Scientist: The binder is a nanobody, and the surface it covers on bacterial large ribosomal subunit protein bL21 is a patch of strands flanked by loops carrying acidic residues.

The target sequence is: MFAVIKTGGKQYSVTAGDTITVMALEGAAGDKITFDEVLFVGAEGSAKIGAPLVAGASVTGEIAEQARSPKTLSFKKRRRQNSKRKRGHRQDLTIVRITGIEAGA

The starting nanobody is: QLQLVESGGGLVQAGGSLRLSCTASGFASHMGWFRQGPGKEREFVASIRSTGGDTYYADSVKGRFTISRDNAKNTLYLQMNSLKSEDTAVYYCAANGKPGIVNYKLEEHYDYWGKGTRVTVSS

The two are predicted to dock like this:
Amino acid sequence: MFAVIKTGGKQYSVTAGDTITVMALEGAAGDKITFDEVLFVGAEGSAKIGAPLVAGASVTGEIAEQARSPKTLSFKKRRRQNSKRKRGHRQDLTIVRITGIEAGA
Amino acid sequence: QLQLVESGGGLVQAGGSLRLSCTASGFASHMGWFRQGPGKEREFVASIRSTGGDTYYADSVKGRFTISRDNAKNTLYLQMNSLKSEDTAVYYCAANGKPGIVNYKLEEHYDYWGKGTRVTVSS
């Protein structure tokens, strides 16, 4: 069974046991969460297509990690020779382990 | 607007049991209980999803409290056993109002709240 969820303006195709990286979510590692915006649920021999959402469907997950800090590179002596640098956009990301899919009624 | 009305609070001796109820005026996909003890911030107690029946509990109440709901009556329950003095608090029923991402422990992810019912555990 798999589902397509929408979160942070993006779509993710998931099954139980998957790990996905999404736009930052509130919470700490170990927190249980549910994604209620489910666009599609597929199972062997059947499908539920959202209009736009699949009624009663949800995807459960657990926060595995909060990715941090906008500086991902070591800044090896300020490689910024060019005056134009676009860092300052933080990449706050949440790593979520998918634990279950509820297909709805 | 969804209305939530708690009942069942009262005075109970340590080691005793109490059952809280919360009647909702309509459907909510996620419901839960939070509590606020004297001089403390409100904290998560338990939550339940309307479909699938998944339940989640704060570590401090696991094994002693049981959350359940009756969707036909739009009623949420909290069975509290083996009560301790630190369980003294105002207990609030909470429900989400719209689809999205719900972290069960975060009160800001719940849109509707009851007025609360007070539980006092005497030692």

How do they meet?

Colleague: The structures and binding effects here are all computed estimates that await experimental confirmation. Numbering runs sequentially along each chain, not by an antibody scheme. In the binder's CDR3 loop, V102 and Y104 pair backbone to backbone with target T34 and K32, like an added strand, while CDR1 and CDR2 make contacts alongside. Each trial is compared with the parent sequence, the best design so far.

Scientist: Any binding penalty from I101→P, in CDR3?

Colleague: Essentially none is predicted, and no bonus either, so the parent sequence stays. Isoleucine rests against target T7, L25 and F35. Proline keeps L25 and F35 but loses T7, and binder G100 loses its backbone pairing with target D36. The smaller ring apparently covers enough of this hydrophobic patch.

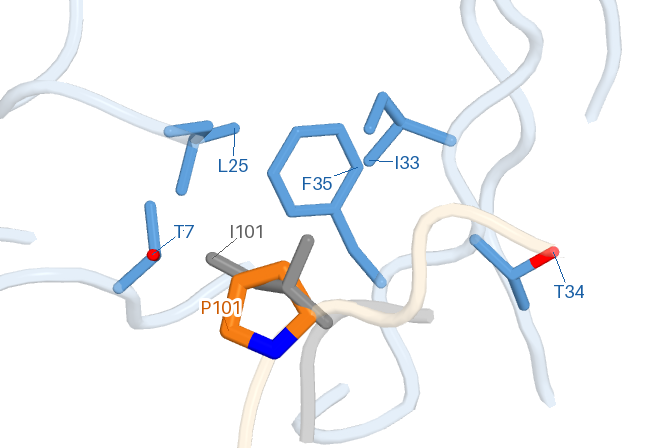
I101→P is shown near target T7, L25 and F35, with the old side chain gray, the new one orange and target residues blue. Here and below, any dashes link polar atoms that lie close in one sampled model; the discussion ignores those that don't recur across predictions.

Scientist: Is G52→A, in CDR2, expected to be affinity-enhancing or affinity-reducing?

Colleague: Expected to be neither, and it is not kept. Glycine and alanine both only graze target E102, so the added methyl group seems to find little to do.

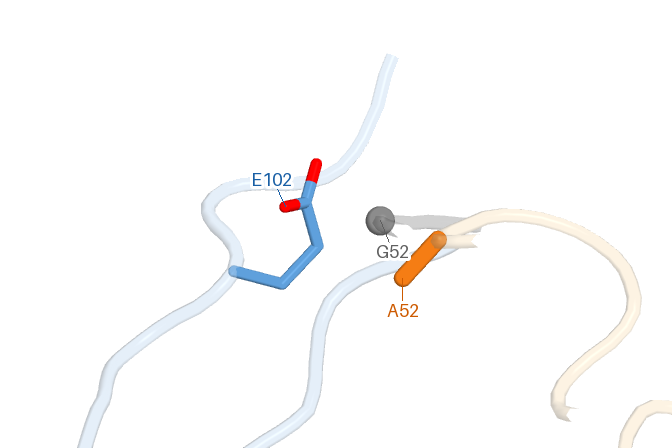
G52→A is shown beside target E102.

Scientist: Does R49→W, also in CDR2, push affinity up or down?

Colleague: Down, in the prediction, so arginine stays. It hydrogen-bonds to target S58, whereas the tryptophan variant cannot be placed reliably on the target. A bulky, rigid ring may fit poorly where a flexible side chain lay.

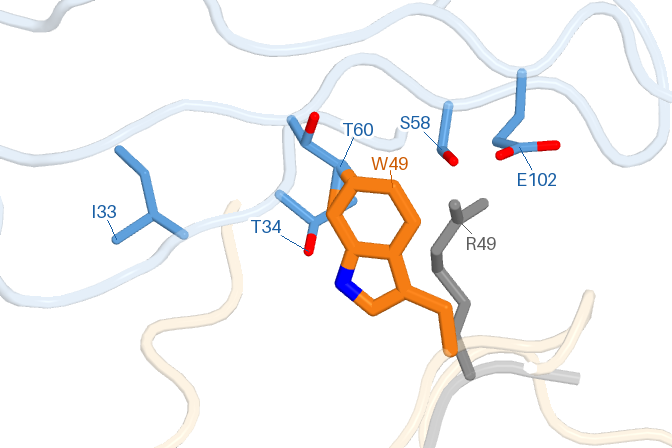
R49→W is shown with target T34, S58, T60 and E102.

Scientist: Tell me what S29→K in CDR1, with N96→S, N103→S and Y104→N in CDR3, does to affinity.

Colleague: The set lowers predicted affinity and is dropped. Binder S29 and N96 merely brush target D36. Binder N103, however, hydrogen-bonds to target D31 and the E26 backbone, and Y104 lies against target K32 and T34. Shrinking those two side chains is a plausible cause, but the variant's position is uncertain and no substitution is isolated.

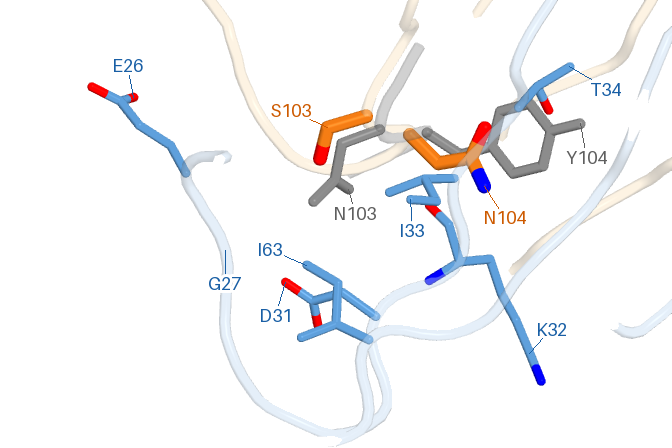
N103→S and Y104→N are shown with target E26, D31, K32, I33 and T34.

Scientist: Could you say whether E108→D, in CDR3, is favourable for binding?

Colleague: It is predicted to be neutral, so glutamate stays. Either residue puts a negative charge near target E26, and shortening the side chain presumably leaves that repulsion in place.

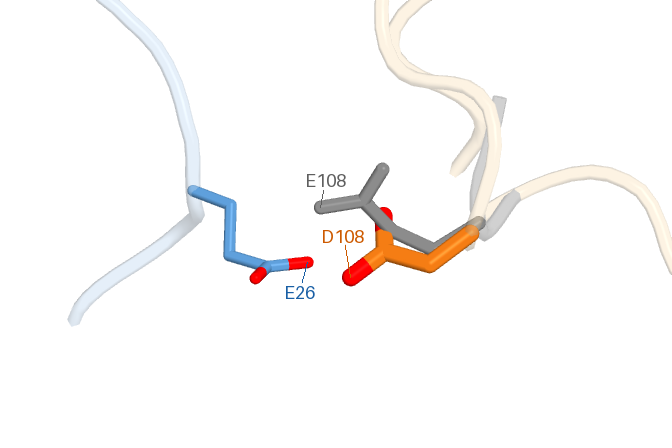
E108→D is shown beside target E26.

Scientist: Any binding penalty from Y56→F, at the edge of CDR2, together with N103→H?

Colleague: Yes, a large predicted penalty, and neither is kept. In the parent sequence, Y56 leans on target K32, while N103 fits against target D31 and I33 as it makes its hydrogen bonds. Histidine's larger ring may not reproduce that amide geometry, though there is no dependable model of the bound variant, and either substitution could contribute.

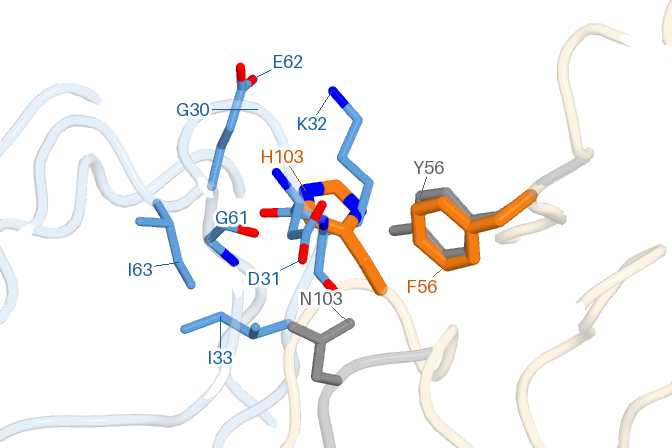
N103→H and Y56→F are laid onto the parent sequence's pose, near target G30, D31, K32 and I33.

Scientist: Are V102→I and K105→E, both in CDR3, expected to enhance or reduce affinity?

Colleague: Expected to reduce it sharply, so both are dropped. Binder V102 holds target T34 through its backbone, which isoleucine could also do, while K105 forms a salt bridge with target D31. Reversing that charge is the likelier culprit, but the pair is not separated and the variant's contacts are unresolved.

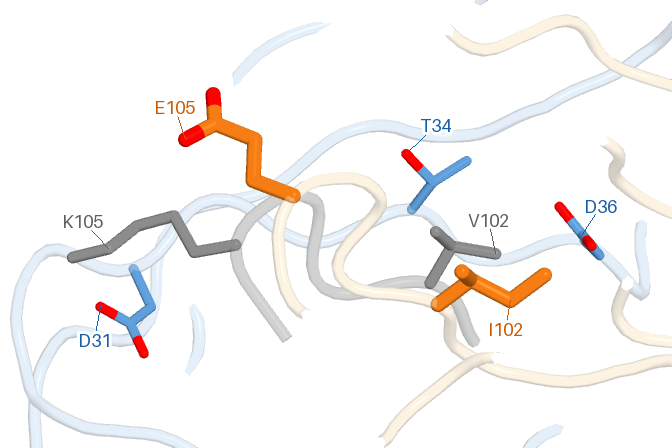
V102→I and K105→E are shown with target D31, T34 and D36.

Scientist: In your opinion, does Y56→F alone push affinity up or down?

Colleague: Down, as modelled, so tyrosine stays. Phenylalanine retains the ring that meets target K32 and lacks only the hydroxyl, yet no clear binding arrangement emerges. The contacts don't explain this. The loss is milder than with N103→H included, suggesting that the histidine does harm of its own.

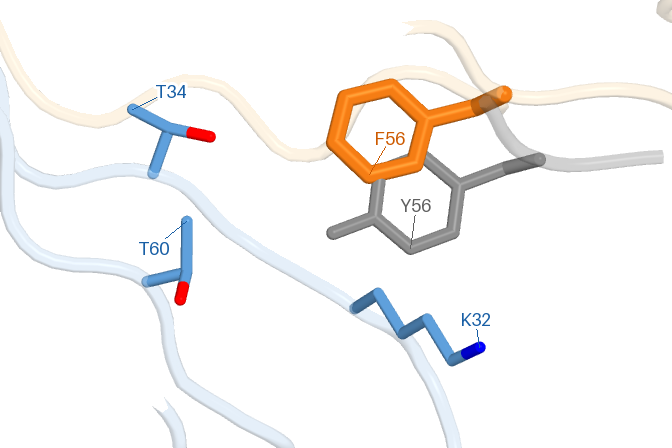
Y56→F is shown with target K32, T34 and T60.

Scientist: Tell me what G52→N does to affinity for the target.

Colleague: It leaves computed affinity about unchanged and is not adopted. Where glycine hardly reaches target E102, asparagine sits against it and forms a hydrogen bond. That bond may only repay the cost of displacing water from the polar groups.

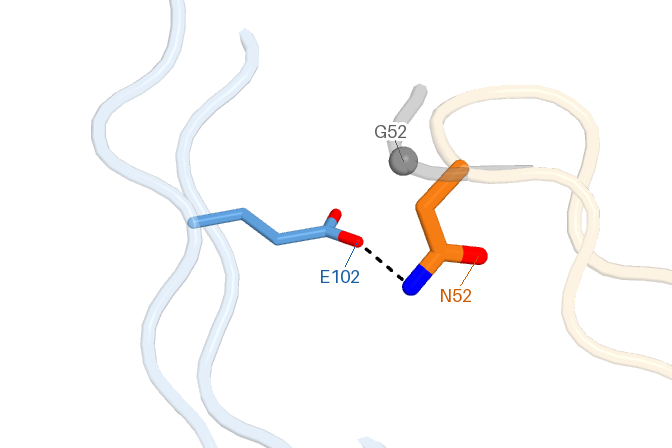
G52→N is shown beside target E102.

Scientist: Is P99→R, in CDR3, a favourable change for binding?

Colleague: Yes, predicted to be favourable, and it joins the parent sequence. Proline skims target D36, E37 and L53, while arginine holds no consistent contact. The gains lie elsewhere: binder D54 forms a salt bridge with target K32, the binder's T55 backbone hydrogen-bonds to the same lysine, and Y104 meets target I33 while losing its hydrogen bond to T34. Removing proline's backbone constraint may let the binder settle differently.

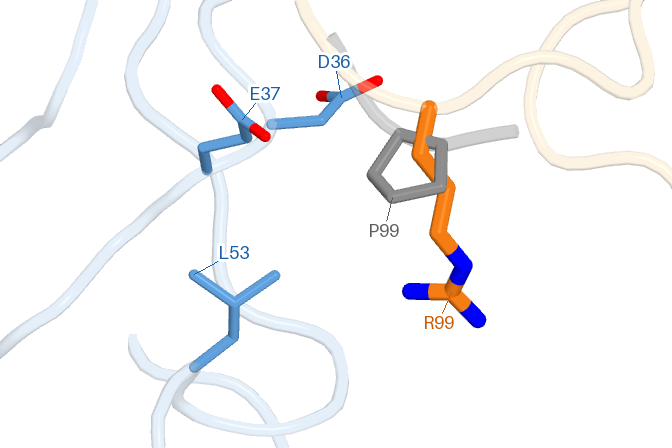
P99→R is shown with target D36, E37 and L53.

Scientist: Any binding penalty from Y104→W?

Colleague: None; the prediction is a bonus, and it is carried forward. Tryptophan keeps the backbone pairing with target K32 and the packing against K32 and I33, and it exchanges packing against T34 for a hydrogen bond. A broad ring with a hydrogen-bond donor seems to suit this partly polar strand surface.

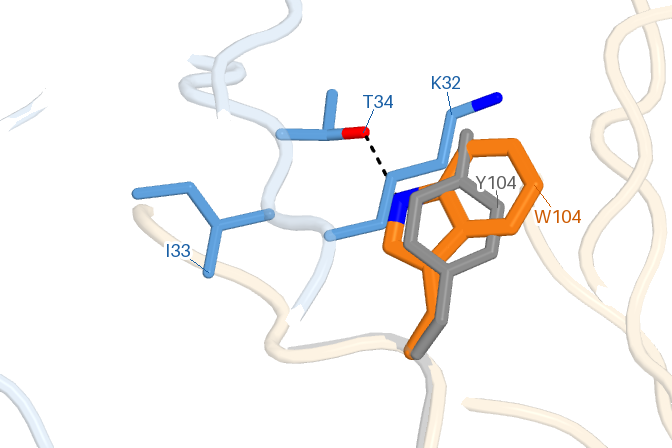
Y104→W is shown with target K32, I33 and T34.

Scientist: Is D54→I, in CDR2, expected to be affinity-enhancing or affinity-reducing?

Colleague: Expected to be reducing, so aspartate stays. Its salt bridge with target K32 gives way to glancing contact with K32 and T60. Isoleucine apparently buries too little surface to make up for the lost charge pair.

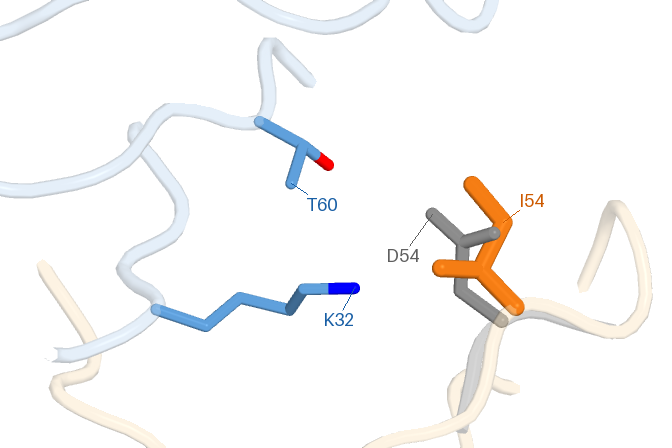
D54→I is shown with target K32 and T60.

Scientist: Do R49→L, N103→I, W104→Y and K105→R together push affinity up or down?

Colleague: Far down, by the prediction, and none is kept. Binder L49 loses arginine's hydrogen bonds to target S58 and T60. Binder I103 still packs in place but cannot hydrogen-bond to target E26 or D31. Y104 preserves the backbone pairing with target K32, and R105 the salt bridge with D31.

Elsewhere some packing is gained, but binder D54 loses its salt bridge, Y56 loses a hydrogen bond to the target's G30 backbone, and E108 comes near the like charge of target E26. I suspect the missing amide at 103, along with undoing the tryptophan, though the blame cannot be apportioned.

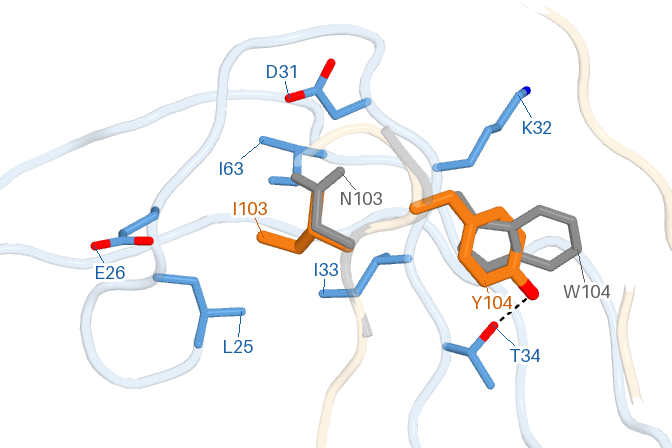
N103→I and W104→Y are shown with target E26, D31, K32, I33 and T34.

Scientist: Tell me what S29→L with E108→H does to affinity.

Colleague: Predicted affinity stays about the same, and so the parent sequence stands. Leucine, like serine, scarcely meets target D36. Binder E108 has no stable contact, whereas histidine lies against target E26 and hydrogen-bonds to it. Meanwhile binder H30 loses its hydrogen bond to target T34, so gain and loss may cancel.

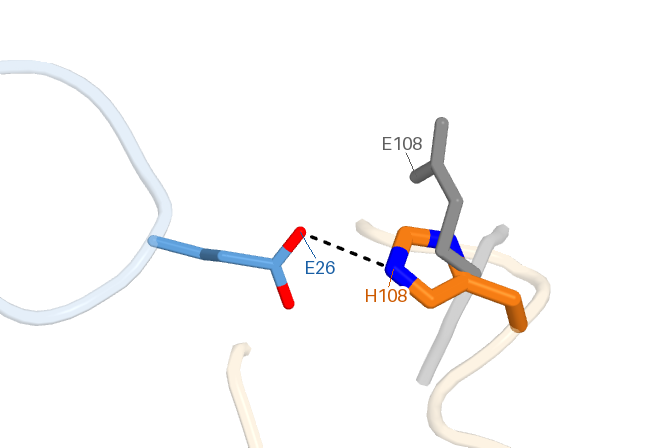
E108→H is shown beside target E26.

Scientist: Could you say whether S29→L and E108→H are favourable when joined by H30→L in CDR1 and R49→L?

Colleague: Yes, favourable in the prediction, and all four enter the parent sequence. Binder H108 again bonds to target E26. L30 gives up histidine's contact with target T34, and L49 gives up the hydrogen bonds to target S58 and T60. In exchange, binder L29 settles against target S58, T51 against E102 and I101 against T7, although K105 packs less closely against target D31.

The difference from the previous trial is the leucines at 30 and 49, so one or both matter in this setting. Neither makes much contact, so they may help by making room for their neighbours.

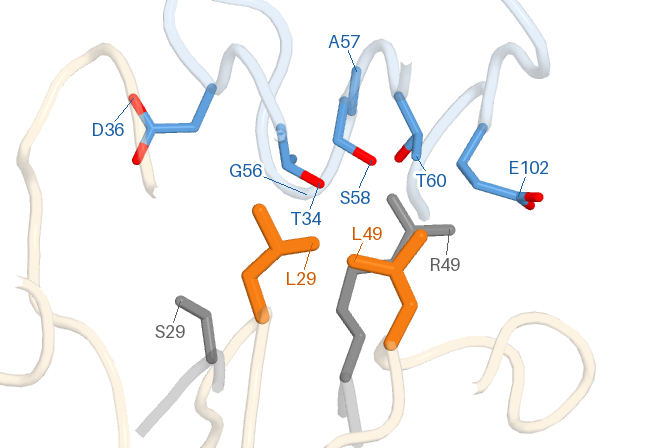
R49→L and S29→L are shown with target T34, D36, S58, T60 and E102.

Scientist: Any binding penalty from Y56→F with I101→P on this parent sequence?

Colleague: None; it's a predicted bonus, and both are kept. Binder F56 still rests on target K32 but loses the hydrogen bond to the G30 backbone. P101 keeps target L25 and F35 and loses T7, and binder G100 again loses its backbone pairing with target D36. Now, however, binder R99 forms a salt bridge with D36, hydrogen-bonds to its backbone and lies against target L53.

Proline may shape the loop to present that arginine, which was absent when I101→P was neutral. That is an inference, since neither substitution is tried alone here, and why the earlier cost of Y56→F is overcome remains unclear.

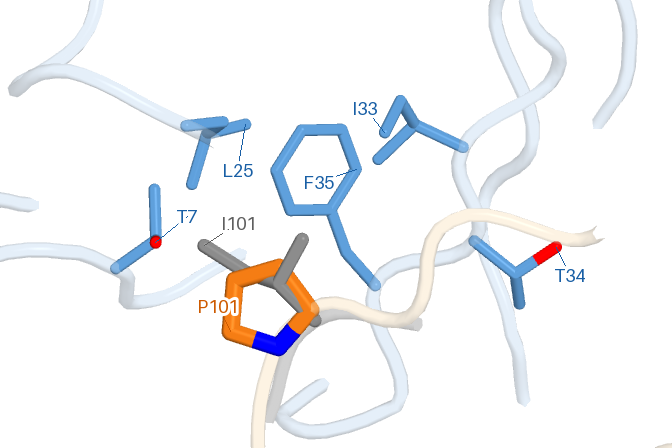
I101→P is shown with target T7, L25 and F35.

Scientist: Which design is best overall?

Colleague: This one. It is predicted to bind far better than the start, with a confidently modelled interface, and carries S29→L, H30→L, R49→L, Y56→F, P99→R, I101→P, Y104→W and E108→H.

Its sequence is: QLQLVESGGGLVQAGGSLRLSCTASGFALLMGWFRQGPGKEREFVASILSTGGDTFYADSVKGRFTISRDNAKNTLYLQMNSLKSEDTAVYYCAANGKRGPVNWKLEHHYDYWGKGTRVTVSS

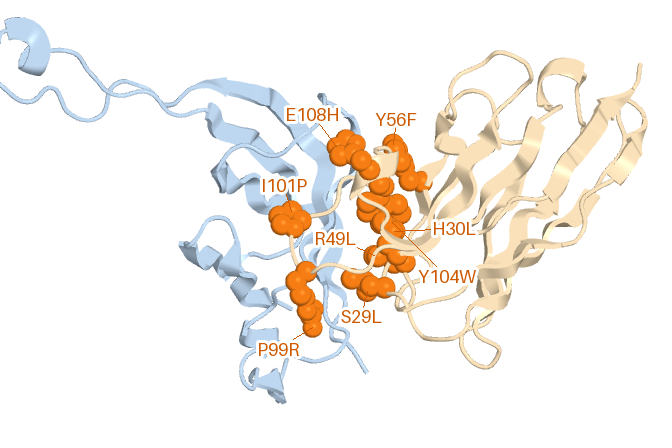
The whole final complex is shown with the target pale blue, the binder pale orange and the side chains that differ from the start as orange spheres.

Scientist: What does this target want from a binder?

Colleague: The predictions favour a CDR3 whose backbone at 102 and 104 pairs with target T34 and K32, with tryptophan at 104 and a nonpolar residue at 101 over target L25 and F35. Around that core, they favour hydrogen-bond donors and positive charges facing the target's acids: binder N103 and K105 at D31, H108 and H109 at E26, and R99 at D36. Target K32 is best met by aspartate at binder 54 and an aromatic ring at 56.

They disfavour tryptophan at 49, isoleucine at 54, and every tried combination that replaces N103 or makes 105 acidic. Leucines at 29, 30 and 49 and phenylalanine at 56 are favoured only in particular combinations, and an extra hydrogen bond at the rim, as at 52, need not improve predicted binding.